Side-chain swaps in a nanobody against a Brevibacillus protein

The target was a copper amine oxidase-like N-terminal domain-containing protein from Brevibacillus, possibly a single domain of it: MSVTVDNKKLVQQVFAENDVTYVTLRELADILGVTIQWDDSTQTATLIQDNYNTLKIPVGGDRFVLNGQPIPVPAKAKLYNNTILVVPLRDVAEMLECHVFFAQNRGKKSIIVVPPAFEPQQP

The starting binder was a nanobody (VHH) of 116 residues: QLQLVESGGGLVQAGGSMRLSCAASGTIINYGMGWHRQAPGKQRELVANIDFGIRSYDDSVKGRFTISRDNTKNTVYLQMNSLKVEDTAVYYCAASYGSSDEPDYWGQGTQVTVSS

Folding the sequences together gives this model.
Amino acid sequence: MSVTVDNKKLVQQVFAENDVTYVTLRELADILGVTIQWDDSTQTATLIQDNYNTLKIPVGGDRFVLNGQPIPVPAKAKLYNNTILVVPLRDVAEMLECHVFFAQNRGKKSIIVVPPAFEPQQP
Amino acid sequence: QLQLVESGGGLVQAGGSMRLSCAASGTIINYGMGWHRQAPGKQRELVANIDFGIRSYDDSVKGRFTISRDNTKNTVYLQMNSLKVEDTAVYYCAASYGSSDEPDYWGQGTQVTVSS
């Protein structure tokens, strides 16, 4: 797999629980360049990755919906400390075809997300 | 540097109603917004929060308090009904981006006093 110099993104962990890393939905979407839509009636965030992927994340639900297909998830989207919406990093990133790496330099731990290189779709 | 300024506090009789406002110096759409309170001799506690359209309330205020936000006015509200003496506290507006265990920005607070 080829790697470009500028496709790696650092992600800030909010917390980890049972080996699941949680990040804010807003930071993840911003880093991945995806659009967030919110549906109040279903309490669901929808991540739109251009015309490639659409991922629905019901808050508190035990499954996400990727391109219309329900996928069970062991970790739920929820409010962290009842203040900010967080999501399980690996599940969300990998459903959007990203790769997640954990790195350590001089004792400092980092979380790196590599988005996919999509080609433009032909009409 | 988001600045938050609360208003609308004061003295109210038990059973009464009061609405607090929190004016922000900039756009609030990217923050979880909340109200915390600190009663005399107690630690500051989260009362109500709104992130996206997800509202959360402390059990002691459910059904009596309502949080809302107006992103076009960069303002957050706390409607407090059926007030009780134990609701007496300094109320603080707070904004969270999620980089720490505590809110990233705080207001200076407004006093709410509920008399019997």

The site consisted mainly of target strands and loops, with Leu25 and Arg26 contributed by a helix. In the starting model, the binder's second recognition loop, CDR2, made most of the contacts, meeting target Arg26, the stretch from Asn82 to Leu85, and nonpolar residues around Trp38. Residues are numbered sequentially along each chain, not by an antibody scheme.

All structures and binding outcomes here were computed, and none was measured. Each round made one or two swaps in the parent sequence, meaning the best design up to that point, and only a predicted improvement was carried forward.

Round 1. As for p.Asp51Tyr, the binder was predicted to end up binding worse. In CDR2, Asp51 had formed a salt bridge with target Arg26, rested against Ile84 and hydrogen-bonded to the backbone of Leu85. The variant could not be placed reliably on the target. A bulky, neutral tyrosine cannot form that salt bridge, which probably contributed.

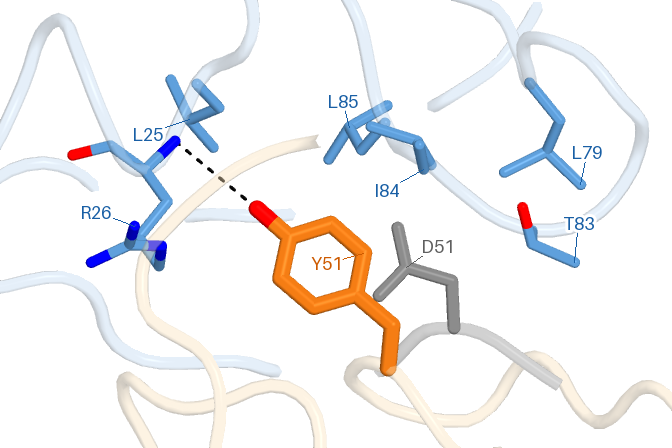
The p.Asp51Tyr swap, with the old side chain in gray, the new one in orange, and target residues including Arg26, Ile84 and Leu85 in blue. In every panel, a dashed line is a polar contact in that particular model; the text goes by what most predictions agree on, which may be fewer bonds.

Round 2. With p.Tyr97Phe in place, the binder underperformed the parent sequence in the prediction. Tyr97, in CDR3, had only grazed target Thr24, Glu27 and Ile84, and the variant gave no trustworthy pose. The swap removed just a hydroxyl group, and those light contacts did not explain why it mattered.

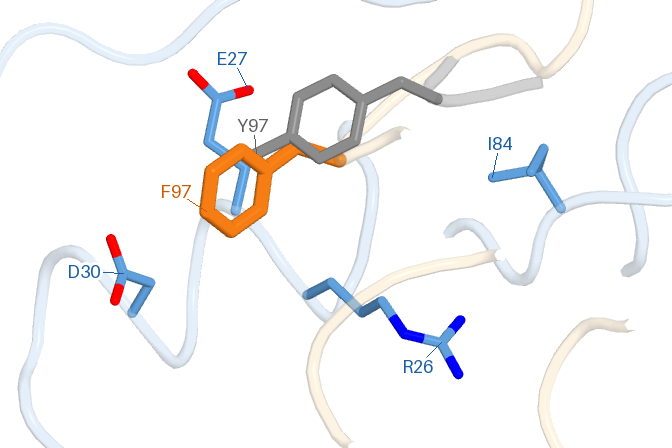
The p.Tyr97Phe swap near target Arg26, Glu27, Asp30 and Ile84.

Round 3. Where p.Ser96Thr was made, predicted affinity climbed sharply. Ser96 in CDR3 had scarcely reached target Ile84, whereas threonine packed against it. Threonine keeps the hydroxyl and adds a methyl group, which plausibly filled a small gap beside the nonpolar isoleucine. This variant became the parent sequence.

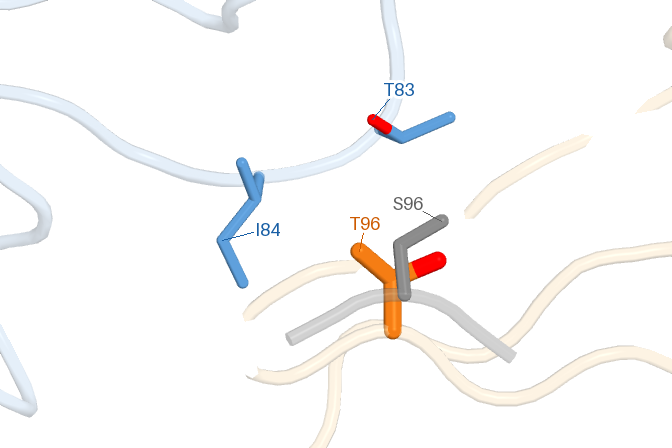
The p.Ser96Thr swap beside target Thr83 and Ile84.

Round 4. Compared with the parent sequence, p.Phe52Glu produced far looser predicted binding. The ring of Phe52, in CDR2, had nestled among target Leu25, Arg26, Ile36, Trp38 and Leu85. No dependable pose emerged for the variant. Burying a carboxylate in such a greasy patch would be expected to be costly, even with an arginine nearby.

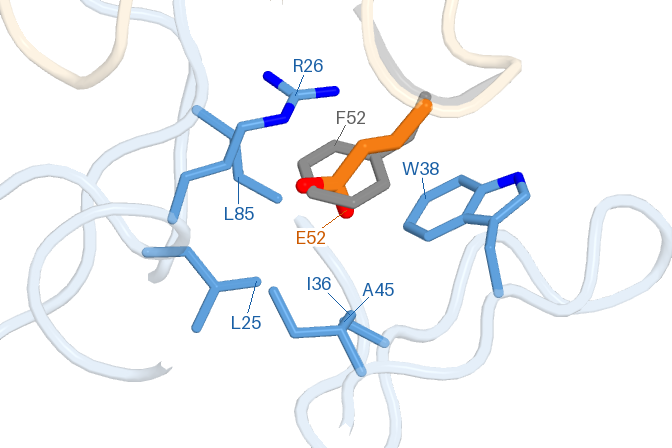
The p.Phe52Glu variant laid onto the earlier pose, with target Leu25, Arg26, Ile36, Trp38 and Leu85.

Round 5. The pair p.Gly32Glu/p.Ser56Ala rendered the modelled binder much less sticky toward the target. Gly32 in CDR1 had lain just within reach of target Arg26, Thr83 and Ile84, while Ser56 in CDR2 had hydrogen-bonded to the backbone of target Asn82. The variant's placement was uncertain, and this round alone could not separate possible crowding by the glutamate from removal of the serine hydroxyl.

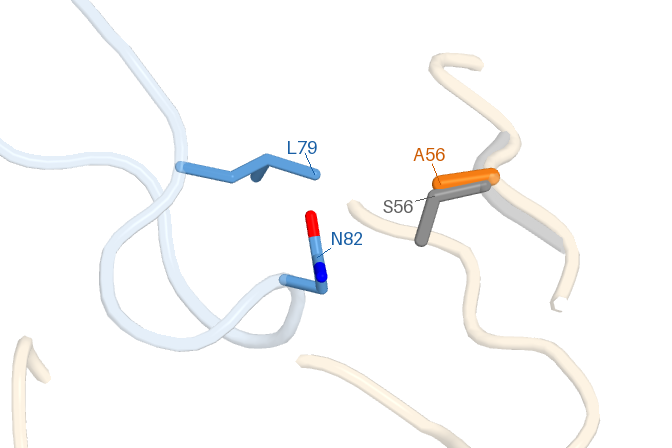
The p.Ser56Ala swap near target Leu79 and Asn82, with the variant laid onto the earlier pose.

Round 6. The summary for p.Phe52Asp was a large predicted setback. The variant found no convincing pose, and aspartate offered even less carbon than glutamate to cover target Leu25, Ile36, Trp38 and Leu85. The two acidic swaps together suggested that nonpolar packing mattered more here than a charge complementary to target Arg26.

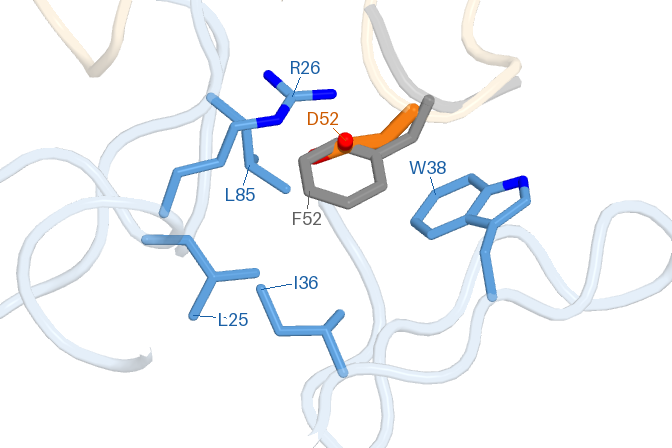
The p.Phe52Asp variant laid onto the earlier pose, among target Leu25, Arg26, Ile36, Trp38 and Leu85.

Round 7. As for p.Ser56Gly, the binder ended up with much worse predicted binding. Serine's hydrogen bond to the target Asn82 backbone disappeared, and glycine only brushed Leu79 and Asn82. Binder Asn49 and Gly53 also lost hydrogen bonds, to target Asn82 and Gln43 respectively. Glycine's extra backbone freedom may have loosened CDR2 as a whole.

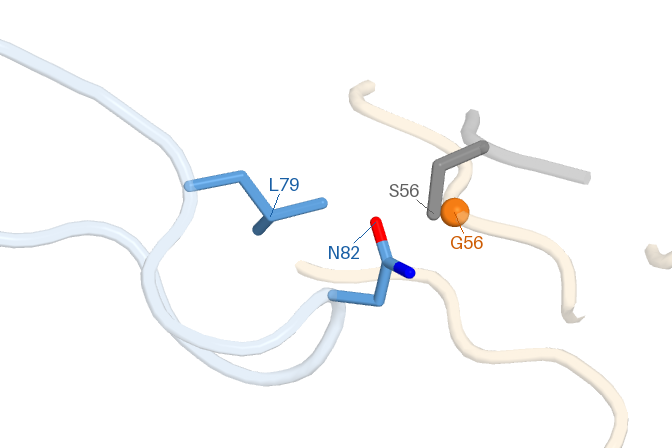
The p.Ser56Gly swap beside target Leu79 and Asn82.

Round 8. With p.Gly32His in place, the binder was computed to underperform the parent sequence by a wide margin. Histidine packed against target Ile84, and binder Tyr97 gained contacts with target Glu27 and Asp30, but binder Leu46 and Asn49 lost their hold on target Asn82. The added ring seemed to buy new contacts at the expense of more valuable ones.

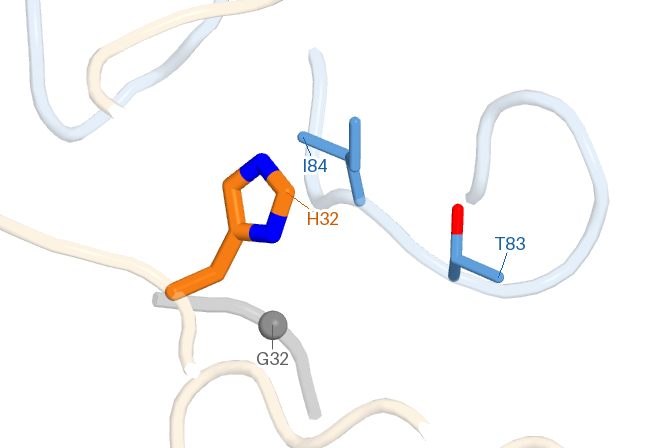
The p.Gly32His swap beside target Thr83 and Ile84.

Round 9. Where p.Ile29Glu/p.Ser56Ala was made, predicted affinity climbed. Glu29 in CDR1 kept the backbone hydrogen bond that isoleucine had made to target Arg26, and its negative charge may have suited that arginine at a distance. Ala56 rested against target Asn82 instead of hydrogen-bonding to it, and binder Gly53 lost its bond to target Gln43. This round could not apportion the credit, and both swaps entered the parent sequence. Since alanine was tolerated here, Glu32 looked the likelier culprit in round 5.

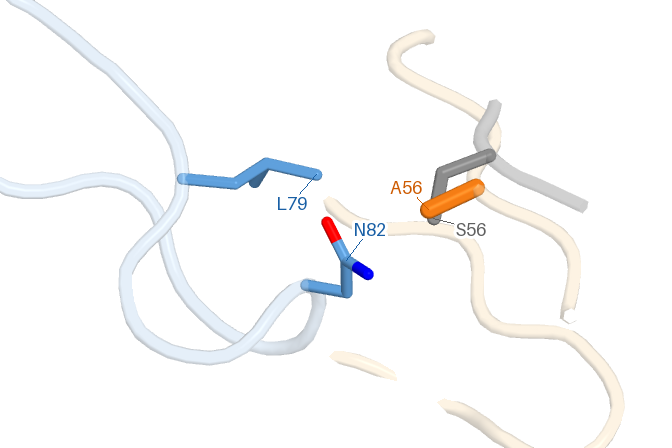
The p.Ser56Ala swap next to target Leu79 and Asn82.

Round 10. Set against the parent sequence, p.Gly32Tyr produced much looser computed binding. Glycine had made only glancing contact with target Arg26, Thr83 and Ile84, and the tyrosine variant had no reliable placement. Every variant with a larger residue at binder position 32 had fared badly, suggesting a shortage of room.

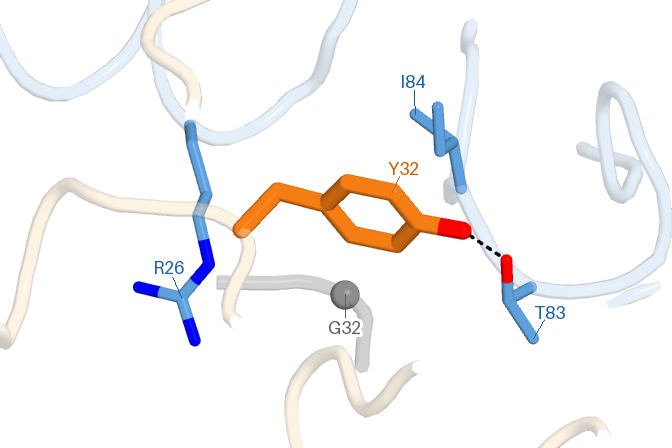
The p.Gly32Tyr swap near target Arg26, Thr83 and Ile84.

Round 11. In the prediction, p.Ile54Thr rendered the binder less sticky toward the target. Ile54 in CDR2 had packed against target Trp38, Val59, Leu79 and Leu85. Of these, threonine kept only Leu79, while adding a hydrogen bond to Gln43. Other hydrogen bonds came and went across the interface, but the simplest reading was that a polar contact could not repay the lost hydrophobic packing.

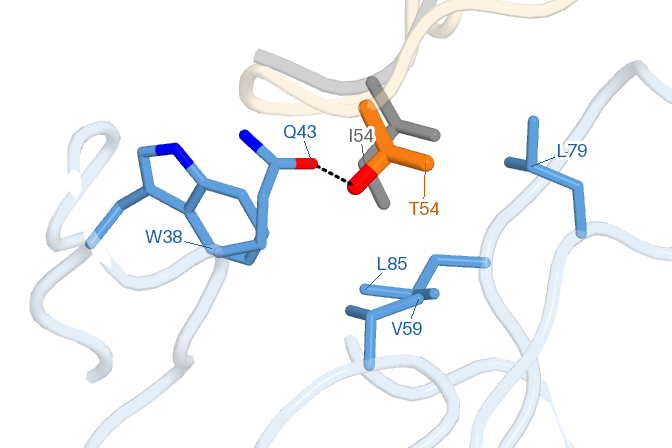
The p.Ile54Thr swap among target Trp38, Gln43, Val59, Leu79 and Leu85.

Round 12. In summary, p.Asn49Lys was a major predicted setback. Asn49 in CDR2 had hydrogen-bonded to the backbone of target Asn82 and Thr83. The longer lysine still touched Thr83 but bonded to the Asn81 backbone instead, and the pose shifted. Binder Asp51 lost contacts with target Ile84 and Leu85, and binder Phe52 with target Leu25, as though lysine's reach had pushed the loop out of register.

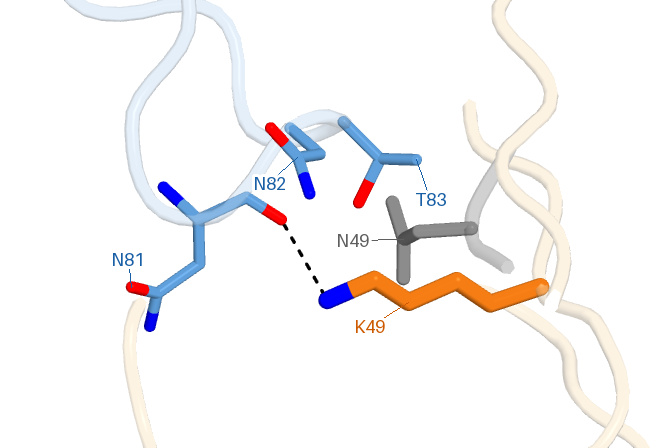
The p.Asn49Lys swap beside target Asn81, Asn82 and Thr83.

Round 13. As for p.Asn49Ser, the binder ended up binding worse in the model. Serine kept the hydrogen bond to the target Asn82 backbone but gave up the one to Thr83, along with the packing against both. It was apparently too short to do all of asparagine's work, though it cost less than lysine had.

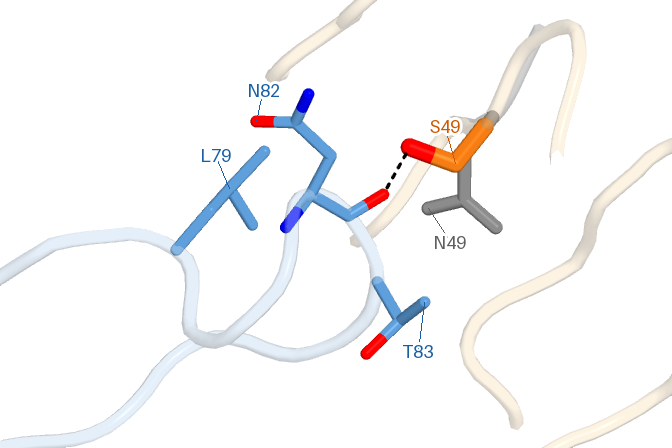
The p.Asn49Ser swap near target Leu79, Asn82 and Thr83.

Round 14. With p.Gly53Tyr/p.Gly98Asn in place, the binder was predicted to fall far short of the parent sequence. Gly53 in CDR2 had skimmed target Trp38, Asp40 and Gln43, and Gly98 in CDR3 had lightly touched target Thr24. The variant could not be positioned with confidence. Either new side chain might have crowded the target or strained its own loop, and neither was tested alone.

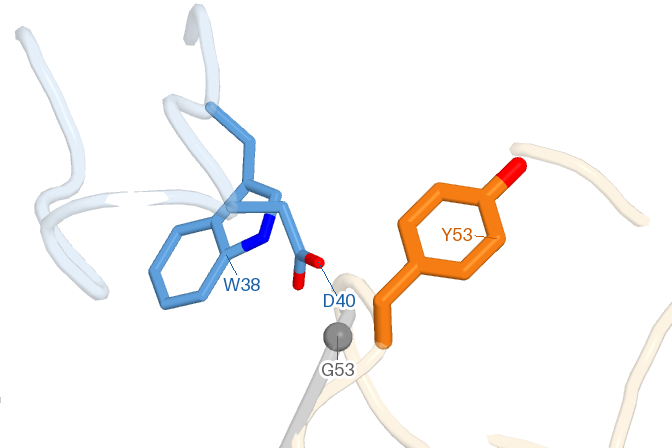
The p.Gly53Tyr swap near target Trp38 and Asp40.

Round 15. Where p.Glu29Ile was made, predicted affinity slipped. This reversal left Ala56 in place, so it isolated a benefit from Glu29. The contacts did not explain it: the backbone hydrogen bond to target Arg26 persisted, binder Gly53 regained its bond to target Gln43, and binder Arg69 no longer lay close to the like-charged Arg26. Longer-range attraction between the glutamate and that target arginine remained a reasonable guess.

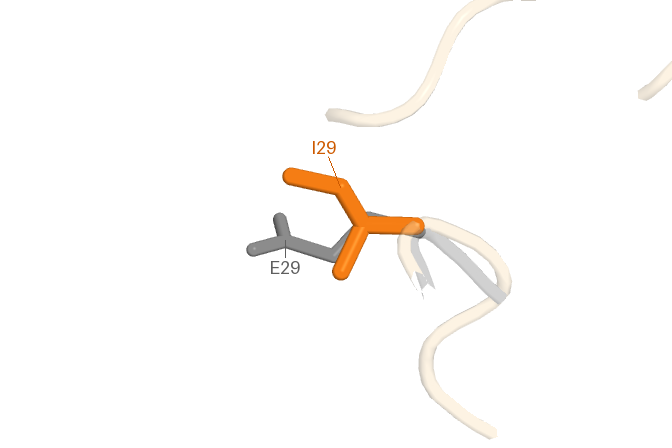
The p.Glu29Ile swap, with no target residue near enough to be drawn.

Round 16. Compared with the parent sequence, p.Ser99Leu produced tighter predicted binding. Ser99 in CDR3 had leaned only on target Val14. Leucine spread across target Gln13, Val14, Phe15, Thr24 and Tyr80, and its backbone hydrogen-bonded to Gln13 and Tyr80. Elsewhere, binder Gly53 recovered its bond to target Gln43, while binder Asp101 lost one to Tyr80. The larger nonpolar side chain probably covered a surface that serine had left mostly unused. Leu99 joined the parent sequence.

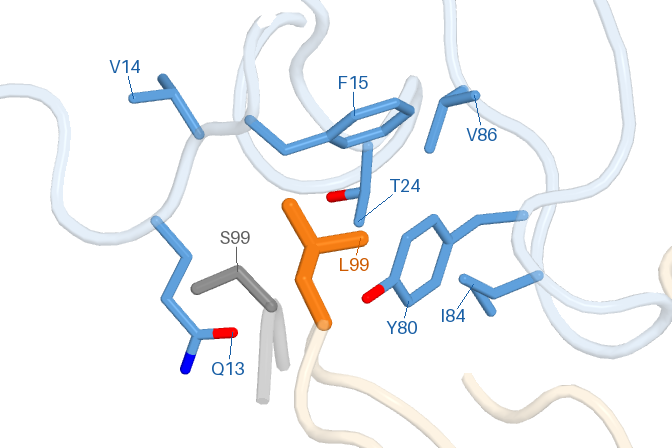
The p.Ser99Leu swap among target residues including Gln13, Val14, Phe15, Thr24 and Tyr80.

Round 17. Tried on this new parent sequence, p.Asn49Lys rendered the modelled binder far less sticky toward the target. Lysine again bonded to the target Asn81 backbone, and binder Asp51 and Phe52 lost the same contacts as in round 12. The added packing in CDR3 apparently could not offset a disturbed CDR2.

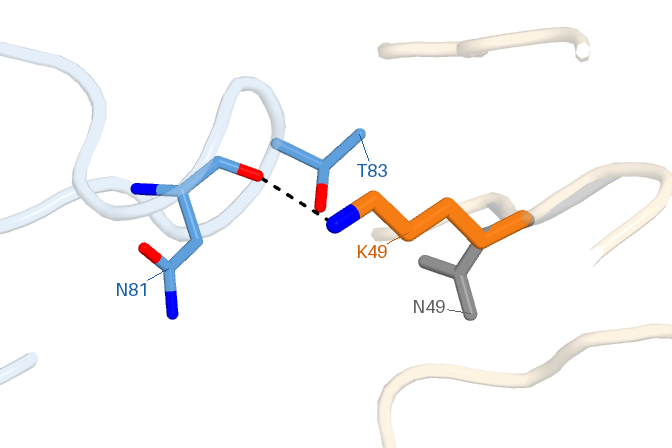
The p.Asn49Lys swap near target Asn81 and Thr83, with the old binder laid onto the new pose.

Round 18. The summary for p.Asn30Ser was a roughly neutral change in predicted binding. Asn30 in CDR1 had made a backbone hydrogen bond to target Arg26, whereas serine hardly touched that residue. The bond therefore seemed to contribute little, and the parent sequence kept its asparagine.

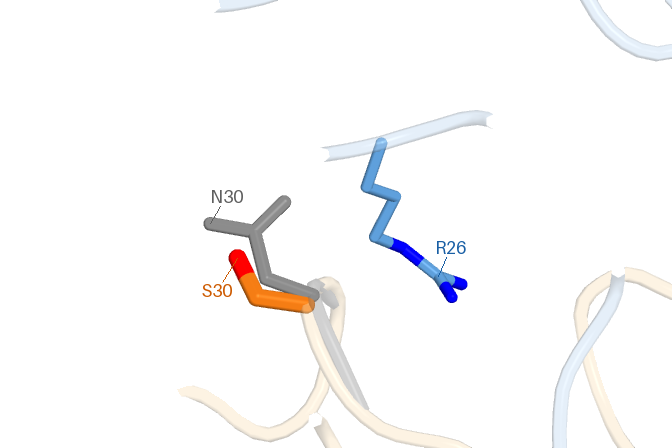
The p.Asn30Ser swap beside target Arg26.

The best design overall carried p.Ile29Glu/p.Ser56Ala/p.Ser96Thr/p.Ser99Leu, had a confidently modelled interface, and was predicted to bind far better than the start: QLQLVESGGGLVQAGGSMRLSCAASGTIENYGMGWHRQAPGKQRELVANIDFGIRAYDDSVKGRFTISRDNTKNTVYLQMNSLKVEDTAVYYCAATYGLSDEPDYWGQGTQVTVSS

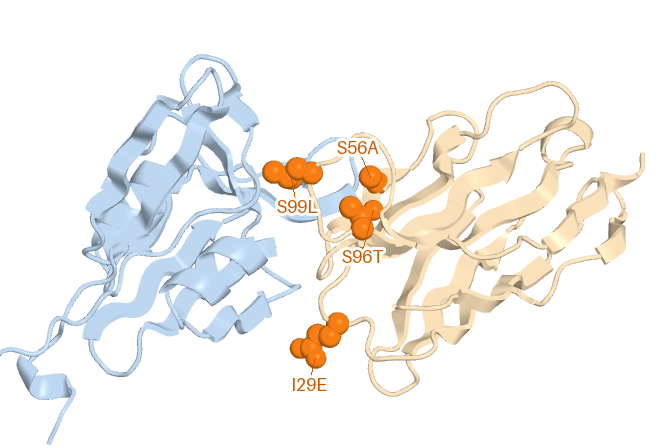
The whole final complex, with the target in pale blue, the binder in pale orange, and side chains that differ from the start as orange spheres.

Against this target, the predictions favored a binder anchored by CDR2. Its polar core was Asn49, of a length suited to the backbone of target Asn82 and Thr83, and Asp51, paired with target Arg26. Its hydrophobic core was the aromatic Phe52 and the branched Ile54, covering the patch around target Trp38 and Leu85. In CDR3 the predictions favored added nonpolar contact, with Thr96 against target Ile84 and Leu99 against target Val14, Phe15 and Tyr80. They also preferred glutamate to isoleucine at binder position 29 and tyrosine to phenylalanine at 97, while accepting serine or alanine at 56 and asparagine or serine at 30.

The same predictions argued against acidic residues at binder position 52, a smaller polar residue at 54, tyrosine at 51, lysine or serine at 49, and glycine at 56. They favored keeping Gly32 free of bulk and, less certainly because the two were changed together, leaving Gly53 and Gly98 as they were.